Scientist: The target is mouse acyl-coenzyme A thioesterase 13: MSSMTQNLREVMKVMFKVPGFDRVLEKVTLVSAAPEKLICEMKVEEQHTNKLGTLHGGLTATLVDSISTMALMCTERGAPGVSVDMNITYMSPAKIGEEIVITAHILKQGKTLAFASVDLTNKTTGKLIAQGRHTKHLGN

The starting minibinder is: SVKDVVLMQLKFYAKMFKRADKDIYNLFMEARSKVSKLDDLNDMIAIVKKYIKKVEKLNSPYKQRAVYQLKAVVKYIEENL

Predicted complex (target, then binder):
């Protein structure tokens, strides 16, 4: 495991414990980190679910938002910026007890805009749960 | 290492303020620069605490959040003494 992955794992633990909405992500663990790619995983537990006991669609959106932003922050020029657009296609459920893999890529980073993708997949089967696109305004 | 985690924390927190409050951004990056030159964890705590006091003197709507973040850095270092 690279030193970048080890260090970011500790940073994420602290960041997700700060008061605020992002504490919903406290069970997310970092698998690997590189400047333009993050891989995380999370076990779906009761607090992550909708009324039917499957991964809440709002939490999926939060994962797309936060993990792509973390991937962007790992780049030299990256900053959290402001979301301009986020598109999420929901393809299959994830049930309590299943593990999901969250893979974020920075697709392009210009001076003003950054474009990211995030895939959520079932860890055991590889099946797509959801795909997201996230466009962020970096500012000056 | 503990130092490397602290440097990454300060950079990530600084990046949160880059657009919102340039003074806080600059203070976090200054703190990071000073910590990068240290090896003793207690010296790092002292530096971060100095920057907490500097942030407390700012007239900024983000002051309380920034102080909380710097205190979280101090707590992380203290937990690894």
């Amino acid at each position: 495991m690279s030193s970048m992955t080890q260090n970011l794992r500790e940073v994420m633990k602290v960041m997700f414990k700060v008061p605020g909405f992002d504490r919903v992500l406290e069970k997310v663990t970092l698998v690997s980190a590189a400047p333009e790619k993050l891989i995380c995983e999370m076990k779906v537990e009761e607090q992550h679910t909708n009324k039917l006991g499957t991964l809440h669609g709002g939490l999926t959106a939060t994962l797309v938002d936060s993990i792509s932003t973390m991937a962007l922050m790992c780049t030299e020029r990256g900053a959290p910026g402001v979301s301009v657009d986020m598109n999420i296609t929901y393809m299959s459920p994830a049930k309590i007890g299943e593990e999901i893999v969250i893979t974020a890529h920075i697709l392009k980073q210009g001076k003003t805009l950054a474009f990211a993708s995030v895939d959520l997949t079932n860890k055991t089967t590889g099946k797509l749960i959801a795909q997201g696109r996230h466009t962020k305004h970096l500012g000056n | 290492s503990v130092k490397d985690v602290v440097l990454m924390q300060l950079k990530f927190y600084a990046k949160m303020f880059k657009r919102a409050d340039k003074d806080i951004y600059n203070l976090f990056m200054e703190a990071r620069s000073k910590v990068s030159k240290l090896d003793d964890l207690n010296d790092m705590i002292a530096i971060v605490k100095k920057y907490i006091k500097k942030v407390e003197k700012l007239n900024s709507p983000y002051k309380q959040r920034a102080v909380y973040q710097l205190k979280a850095v101090v707590k992380y270092i203290e937990e690894n003494l």

Colleague: All structures and binding outcomes here are computed predictions, untested by experiment.

Scientist: What happens when the first step changes binder Arg65 to Leu?

Colleague: Predicted binding stays about the same, so the starting design remains the template. In helix 4, arginine hydrogen-bonds to the backbone of target Pro19, whereas leucine rests against target Val18. The nonpolar contact may offset the lost bond.

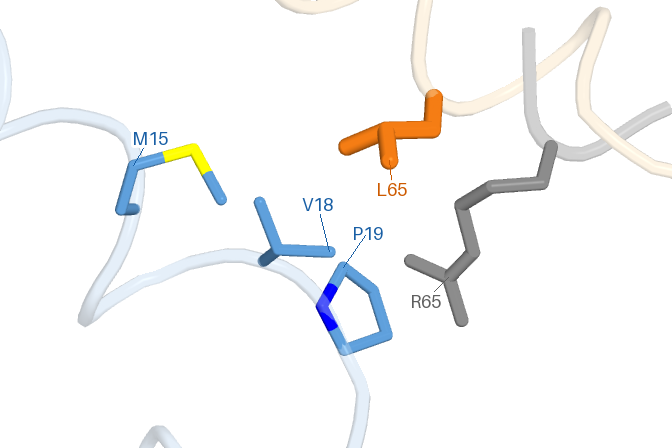
Arg65 to Leu, with the old side chain gray, the new one orange, and target Met15, Val18 and Pro19 blue. Only one of the repeated predictions is pictured each time, with dashes for its possible hydrogen bonds; a bond that most other predictions lack is treated as absent in the text.

Scientist: What about Tyr13 to Phe together with Gln69 to Glu?

Colleague: The modelled interaction gets stronger, and both mutations enter the template. Tyr13 in helix 1 touches target Met15, and phenylalanine reaches target Val14 as well. In helix 4, Gln69 has no stable partner, while glutamate grazes target Val18. Binder Phe12, Met16 and Arg65 also gain contacts. Fuller hydrophobic packing may explain the gain, but this step cannot separate the two mutations.

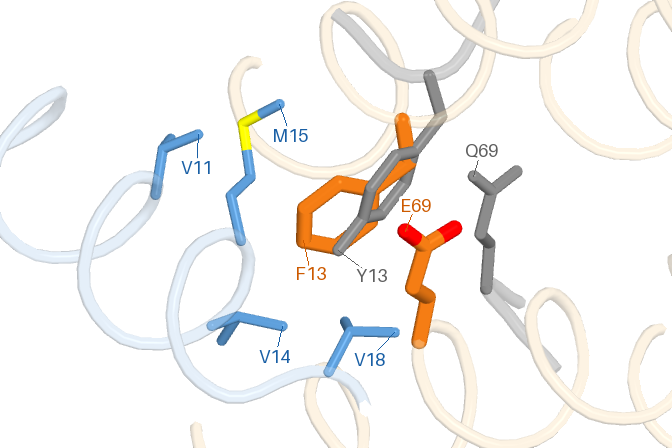
Tyr13 to Phe and Gln69 to Glu, beside target Val11, Val14, Met15 and Val18.

Scientist: How does Met16 to Phe fare?

Colleague: It scores level with the template and is not kept. The ring in helix 1 retains methionine's contacts with target Met15, Met73 and Pro80 and adds Thr69. However, binder Lys15 loses its hydrogen bond to the backbone of target Met73, possibly cancelling any benefit.

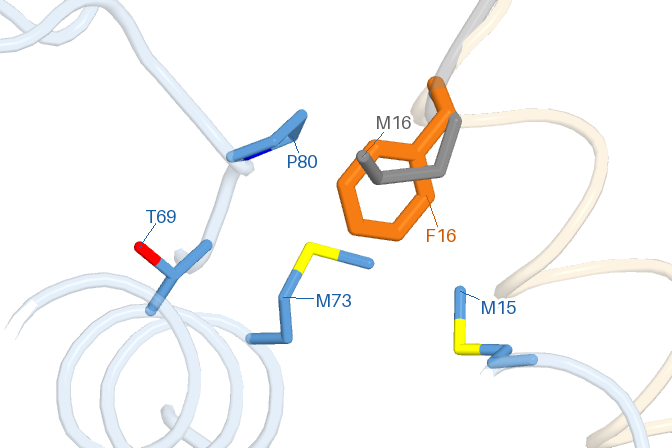
Met16 to Phe, with target Met15, Thr69, Met73 and Pro80.

Scientist: And Lys15 to Ser with Lys18 to Leu?

Colleague: This helix 1 pair is predicted to diminish binding, so the template stands. Binder Lys15 hydrogen-bonds to the target backbone at Met73 and Gly78. Serine touches target Met73 and Pro80 but makes neither bond, probably because it is too short. Binder position 18 only brushes target Asn140 either way. Binder Phe12 also loses target Met70 and Cys74. These losses offer a plausible cause, though neither mutation is tested alone.

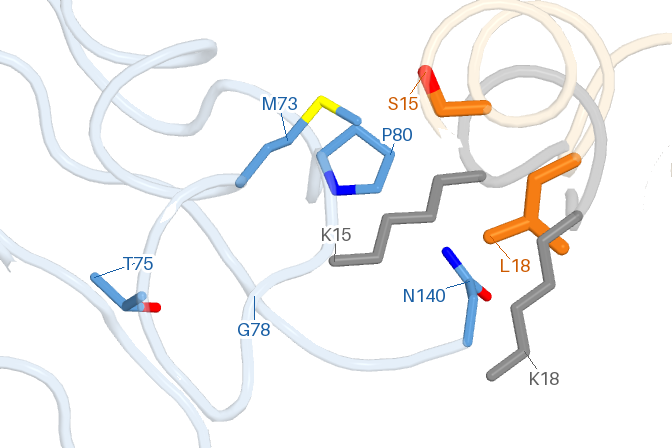
Lys15 to Ser and Lys18 to Leu, near target Met73, Gly78, Pro80 and Asn140.

Scientist: What does Tyr68 to Asn do?

Colleague: The modelled interaction gets weaker, and tyrosine stays. From helix 4, it lies against target Val18 and Pro19 and hydrogen-bonds to the backbone of target Lys17. Asparagine loses the bond and hardly reaches the other two residues. A small polar side chain seems a poor substitute for a broad ring on this loop.

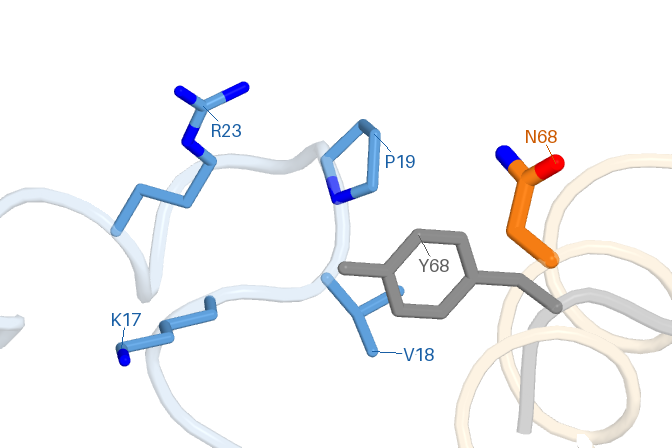
Tyr68 to Asn, facing target Lys17, Val18 and Pro19.

Scientist: Suppose the step is Gln9 to Leu.

Colleague: That is predicted to boost binding greatly, and it becomes the template. Glutamine in helix 1 contacts target Val11, while leucine spans Val11 and Val14. These valine side chains offer an amide no hydrogen bonds, so a hydrocarbon probably suits them better. Other contacts shift too: binder Phe13 moves from target Val14 to Val18, and binder Met16 loses target Met15 and Met73.

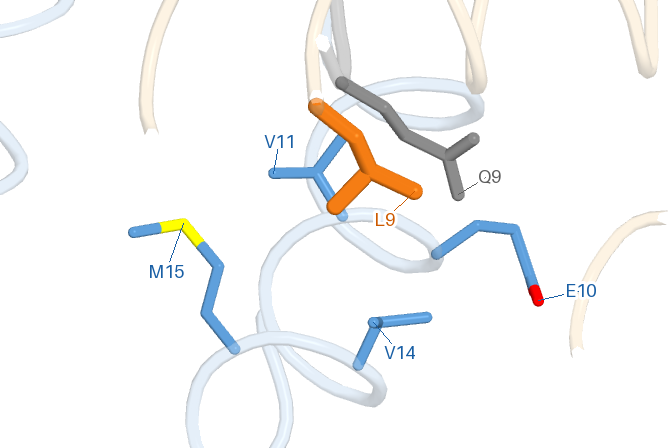
Gln9 to Leu, alongside target Glu10, Val11, Val14 and Met15.

Scientist: How about Met16 to Gln plus Arg65 to Ile?

Colleague: The prediction is essentially unchanged, and neither is carried forward. Glutamine touches target Pro80 as methionine does. Isoleucine gives up arginine's hydrogen bond to the target Pro19 backbone but sits against Val18 and Pro19, again suggesting that this bond is dispensable.

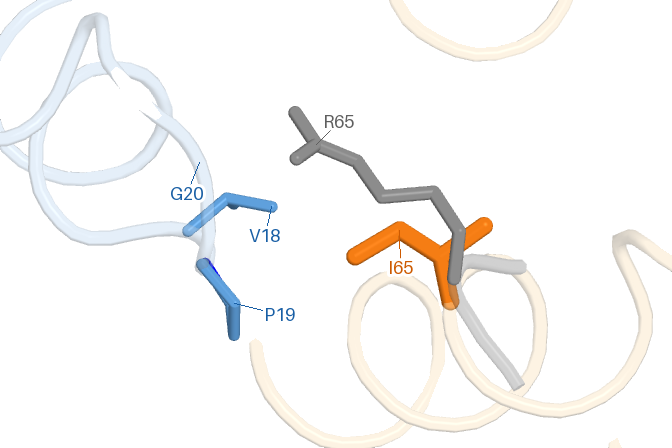
Arg65 to Ile, by target Val18, Pro19 and Gly20.

Scientist: What comes of Phe13 to Ile with Arg65 to Leu?

Colleague: The pair scores slightly below the template and is dropped. Neither new side chain holds a lasting contact, whereas Phe13 meets target Met15 and Val18, and Arg65 meets target Val18 and Pro19. Arg65 to Leu is neutral in the starting design, so losing the ring's reach is the likelier cause, although the background differs.

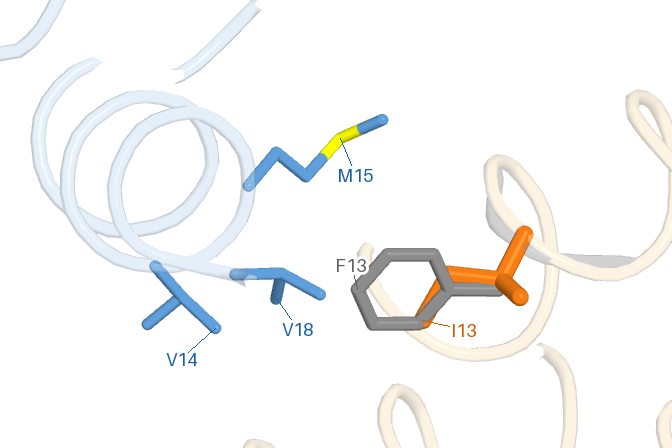
Phe13 to Ile, with target Val14, Met15 and Val18.

Scientist: And Phe13 to Tyr alongside Asp23 to Glu?

Colleague: Modelled binding holds steady, so the template does not change. Tyrosine keeps target Met15 but loses Val18, and binder position 23 in helix 2 has no persistent target contact with either side chain. Both rings appear acceptable at position 13, which cautions against crediting the earlier paired gain to removal of the hydroxyl alone.

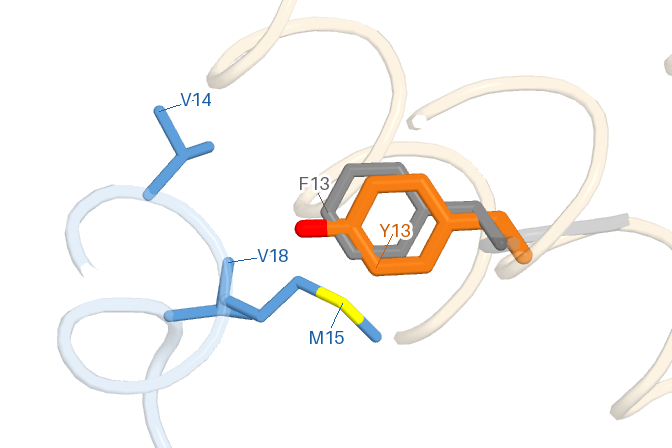
Phe13 to Tyr, near target Val14, Met15 and Val18.

Scientist: What is the result of Phe12 to Trp?

Colleague: It roughly ties with the template, which keeps phenylalanine. This helix 1 residue sits among target Leu8, Val11, Met15, Met70, Met73 and Cys74, and tryptophan retains all but Val11. That hydrophobic patch seems to accommodate the larger ring without rewarding it.

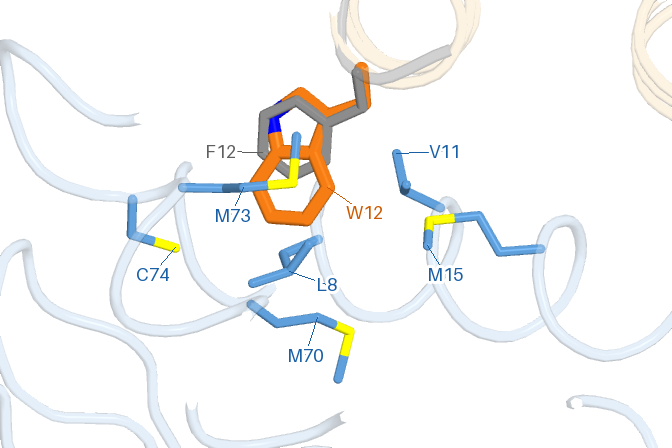
Phe12 to Trp, amid target Leu8, Val11, Met15, Met70, Met73 and Cys74.

Scientist: How does Ala72 to Gly turn out?

Colleague: It is predicted to diminish binding, so alanine remains. Ala72 in helix 4 only skims target Val14 and Val18, and glycine skims Val14 alone, which hardly explains the result. Glycine may loosen the helix, an idea consistent with binder Arg65 losing its hydrogen bond to target Pro19. Binder Phe13 and Met16 lose contacts as well.

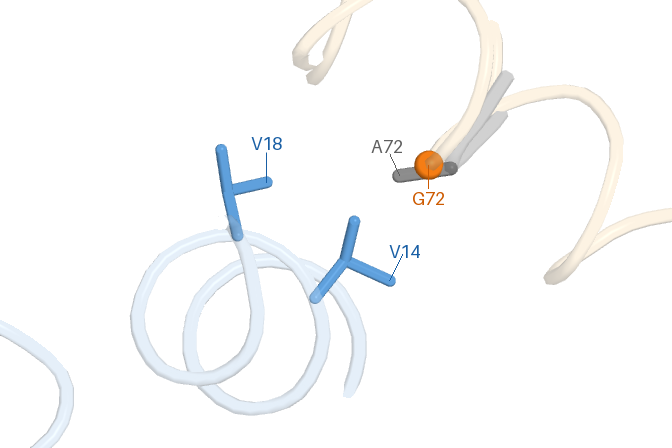
Ala72 to Gly, opposite target Val14 and Val18.

Scientist: What about Val5 to Leu combined with Met8 to His?

Colleague: The modelled interaction gets much weaker, and both helix 1 mutations are discarded. Leucine touches target Asn7 and Glu10 just as valine does. Histidine keeps target Asn7 but loses methionine's contacts with Leu8 and Val11. Binder Leu9 also comes away from target Val14, and binder Phe12 from target Cys74. Packing along the helix may be disturbed, but neither mutation can be blamed alone.

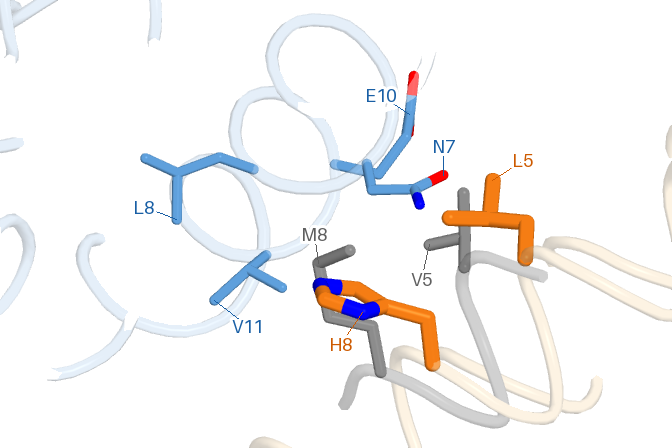
Val5 to Leu and Met8 to His, with target Asn7, Leu8, Glu10 and Val11.

Scientist: And Val5 to Phe with Glu69 to Phe?

Colleague: That design scores far below the template and is set aside. Binder Phe5 still touches target Asn7 and Glu10, and binder Phe69 adds target Val14 and Met15 to glutamate's contact with Val18. Yet binder Leu9 loses both target valines, and binder Met8 loses target Leu8. The added bulk may displace packing that matters more than the new contacts.

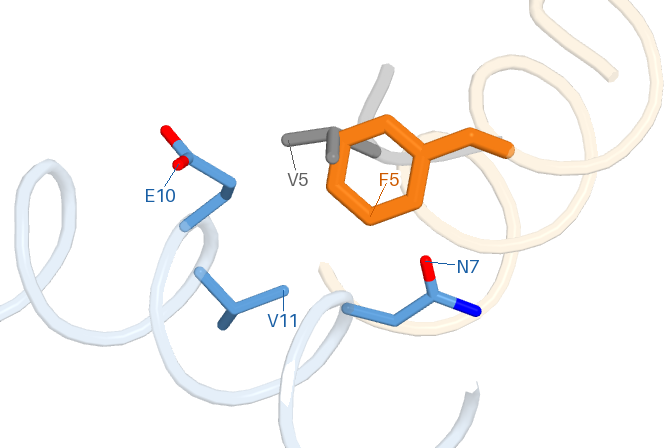
Val5 to Phe, beside target Asn7, Glu10 and Val11.

Scientist: What does Met16 to Phe do on the current template?

Colleague: Here it is predicted to boost binding, and it joins the template. Methionine now touches only target Pro80, while phenylalanine also reaches Met73. In the earlier step, before binder Leu9 is present, methionine already contacts Met73. The ring may therefore restore packing that this template lacks, which would explain why one mutation has two outcomes.

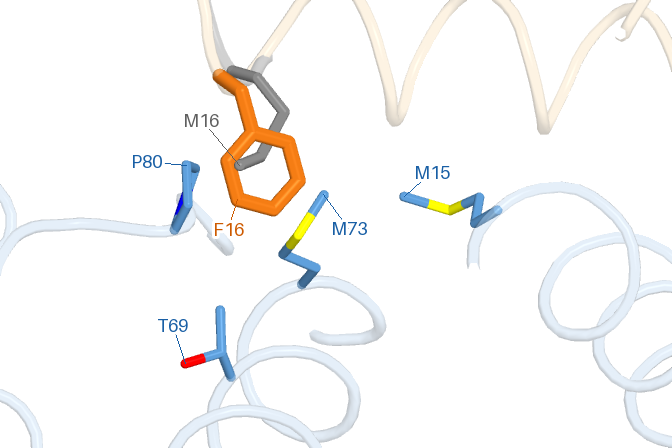
Met16 to Phe, next to target Met15, Thr69, Met73 and Pro80.

Scientist: How about Met8 to Gln?

Colleague: Predicted binding barely moves, and methionine is retained. Glutamine keeps target Val11 but loses Asn7 and Leu8, while binder Val5 and Phe12 pick up target Val11, perhaps compensating. Methionine thus seems optional here, so its lost contacts alone are a doubtful explanation for the large drop with binder Leu5 and His8.

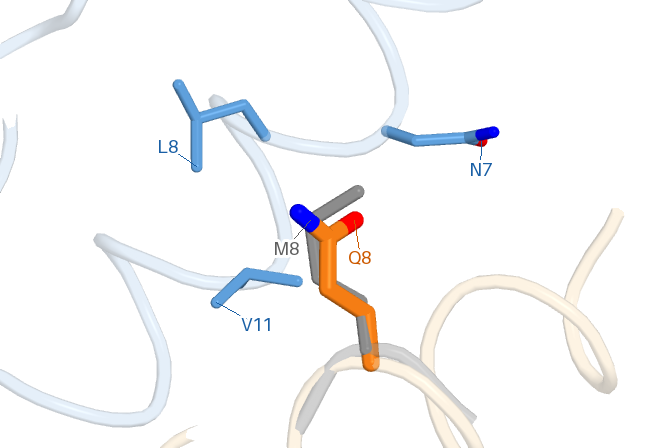
Met8 to Gln, with target Asn7, Leu8 and Val11.

Scientist: Which design is best overall?

Colleague: The one carrying Gln9 to Leu, Tyr13 to Phe, Met16 to Phe and Gln69 to Glu. It scores far above the start, and its interface is predicted with confidence. Its sequence is: SVKDVVLMLLKFFAKFFKRADKDIYNLFMEARSKVSKLDDLNDMIAIVKKYIKKVEKLNSPYKQRAVYELKAVVKYIEENL

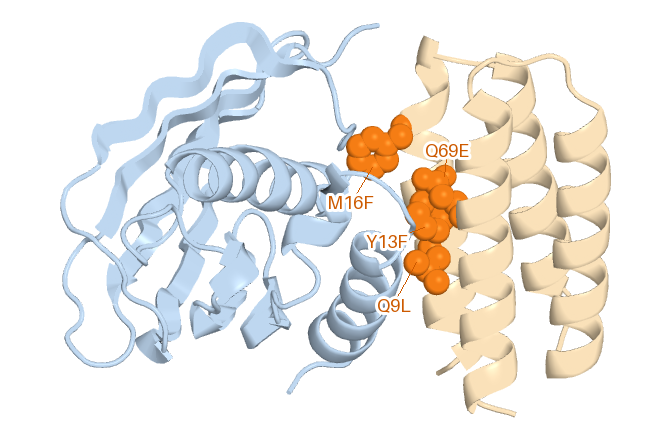
The final complex, with the target pale blue, the binder pale orange and side chains that differ from the start as orange spheres.

Scientist: So what does this target want from a binder?

Colleague: The predictions favor a hydrophobic face on binder helix 1. That means leucine at 9 against target Val11 and Val14, an aromatic ring at 12 in the methionine-rich patch, and another at 13 against target Met15. With binder Leu9 present, they favor phenylalanine at 16 against target Met73 and Pro80. Lysine at binder position 15 supplies a hydrogen bond to the target Gly78 backbone.

On binder helix 4, they favor tyrosine at 68 over target Pro19 and alanine at 72. Binder Glu69 lies against target Val18, and binder Tyr76, never varied, meets target Glu10 and Val14. Binder position 65 tolerates nonpolar replacements, and position 8 accepts glutamine.

The predictions argue against asparagine at binder position 68 and glycine at 72. From paired mutations only, they also discourage shortening Lys15, removing the ring at 13, and enlarging Val5 together with histidine at 8 or phenylalanine at 69. Both of the largest predicted losses pull binder Leu9 off target Val14, so that contact looks especially worth preserving.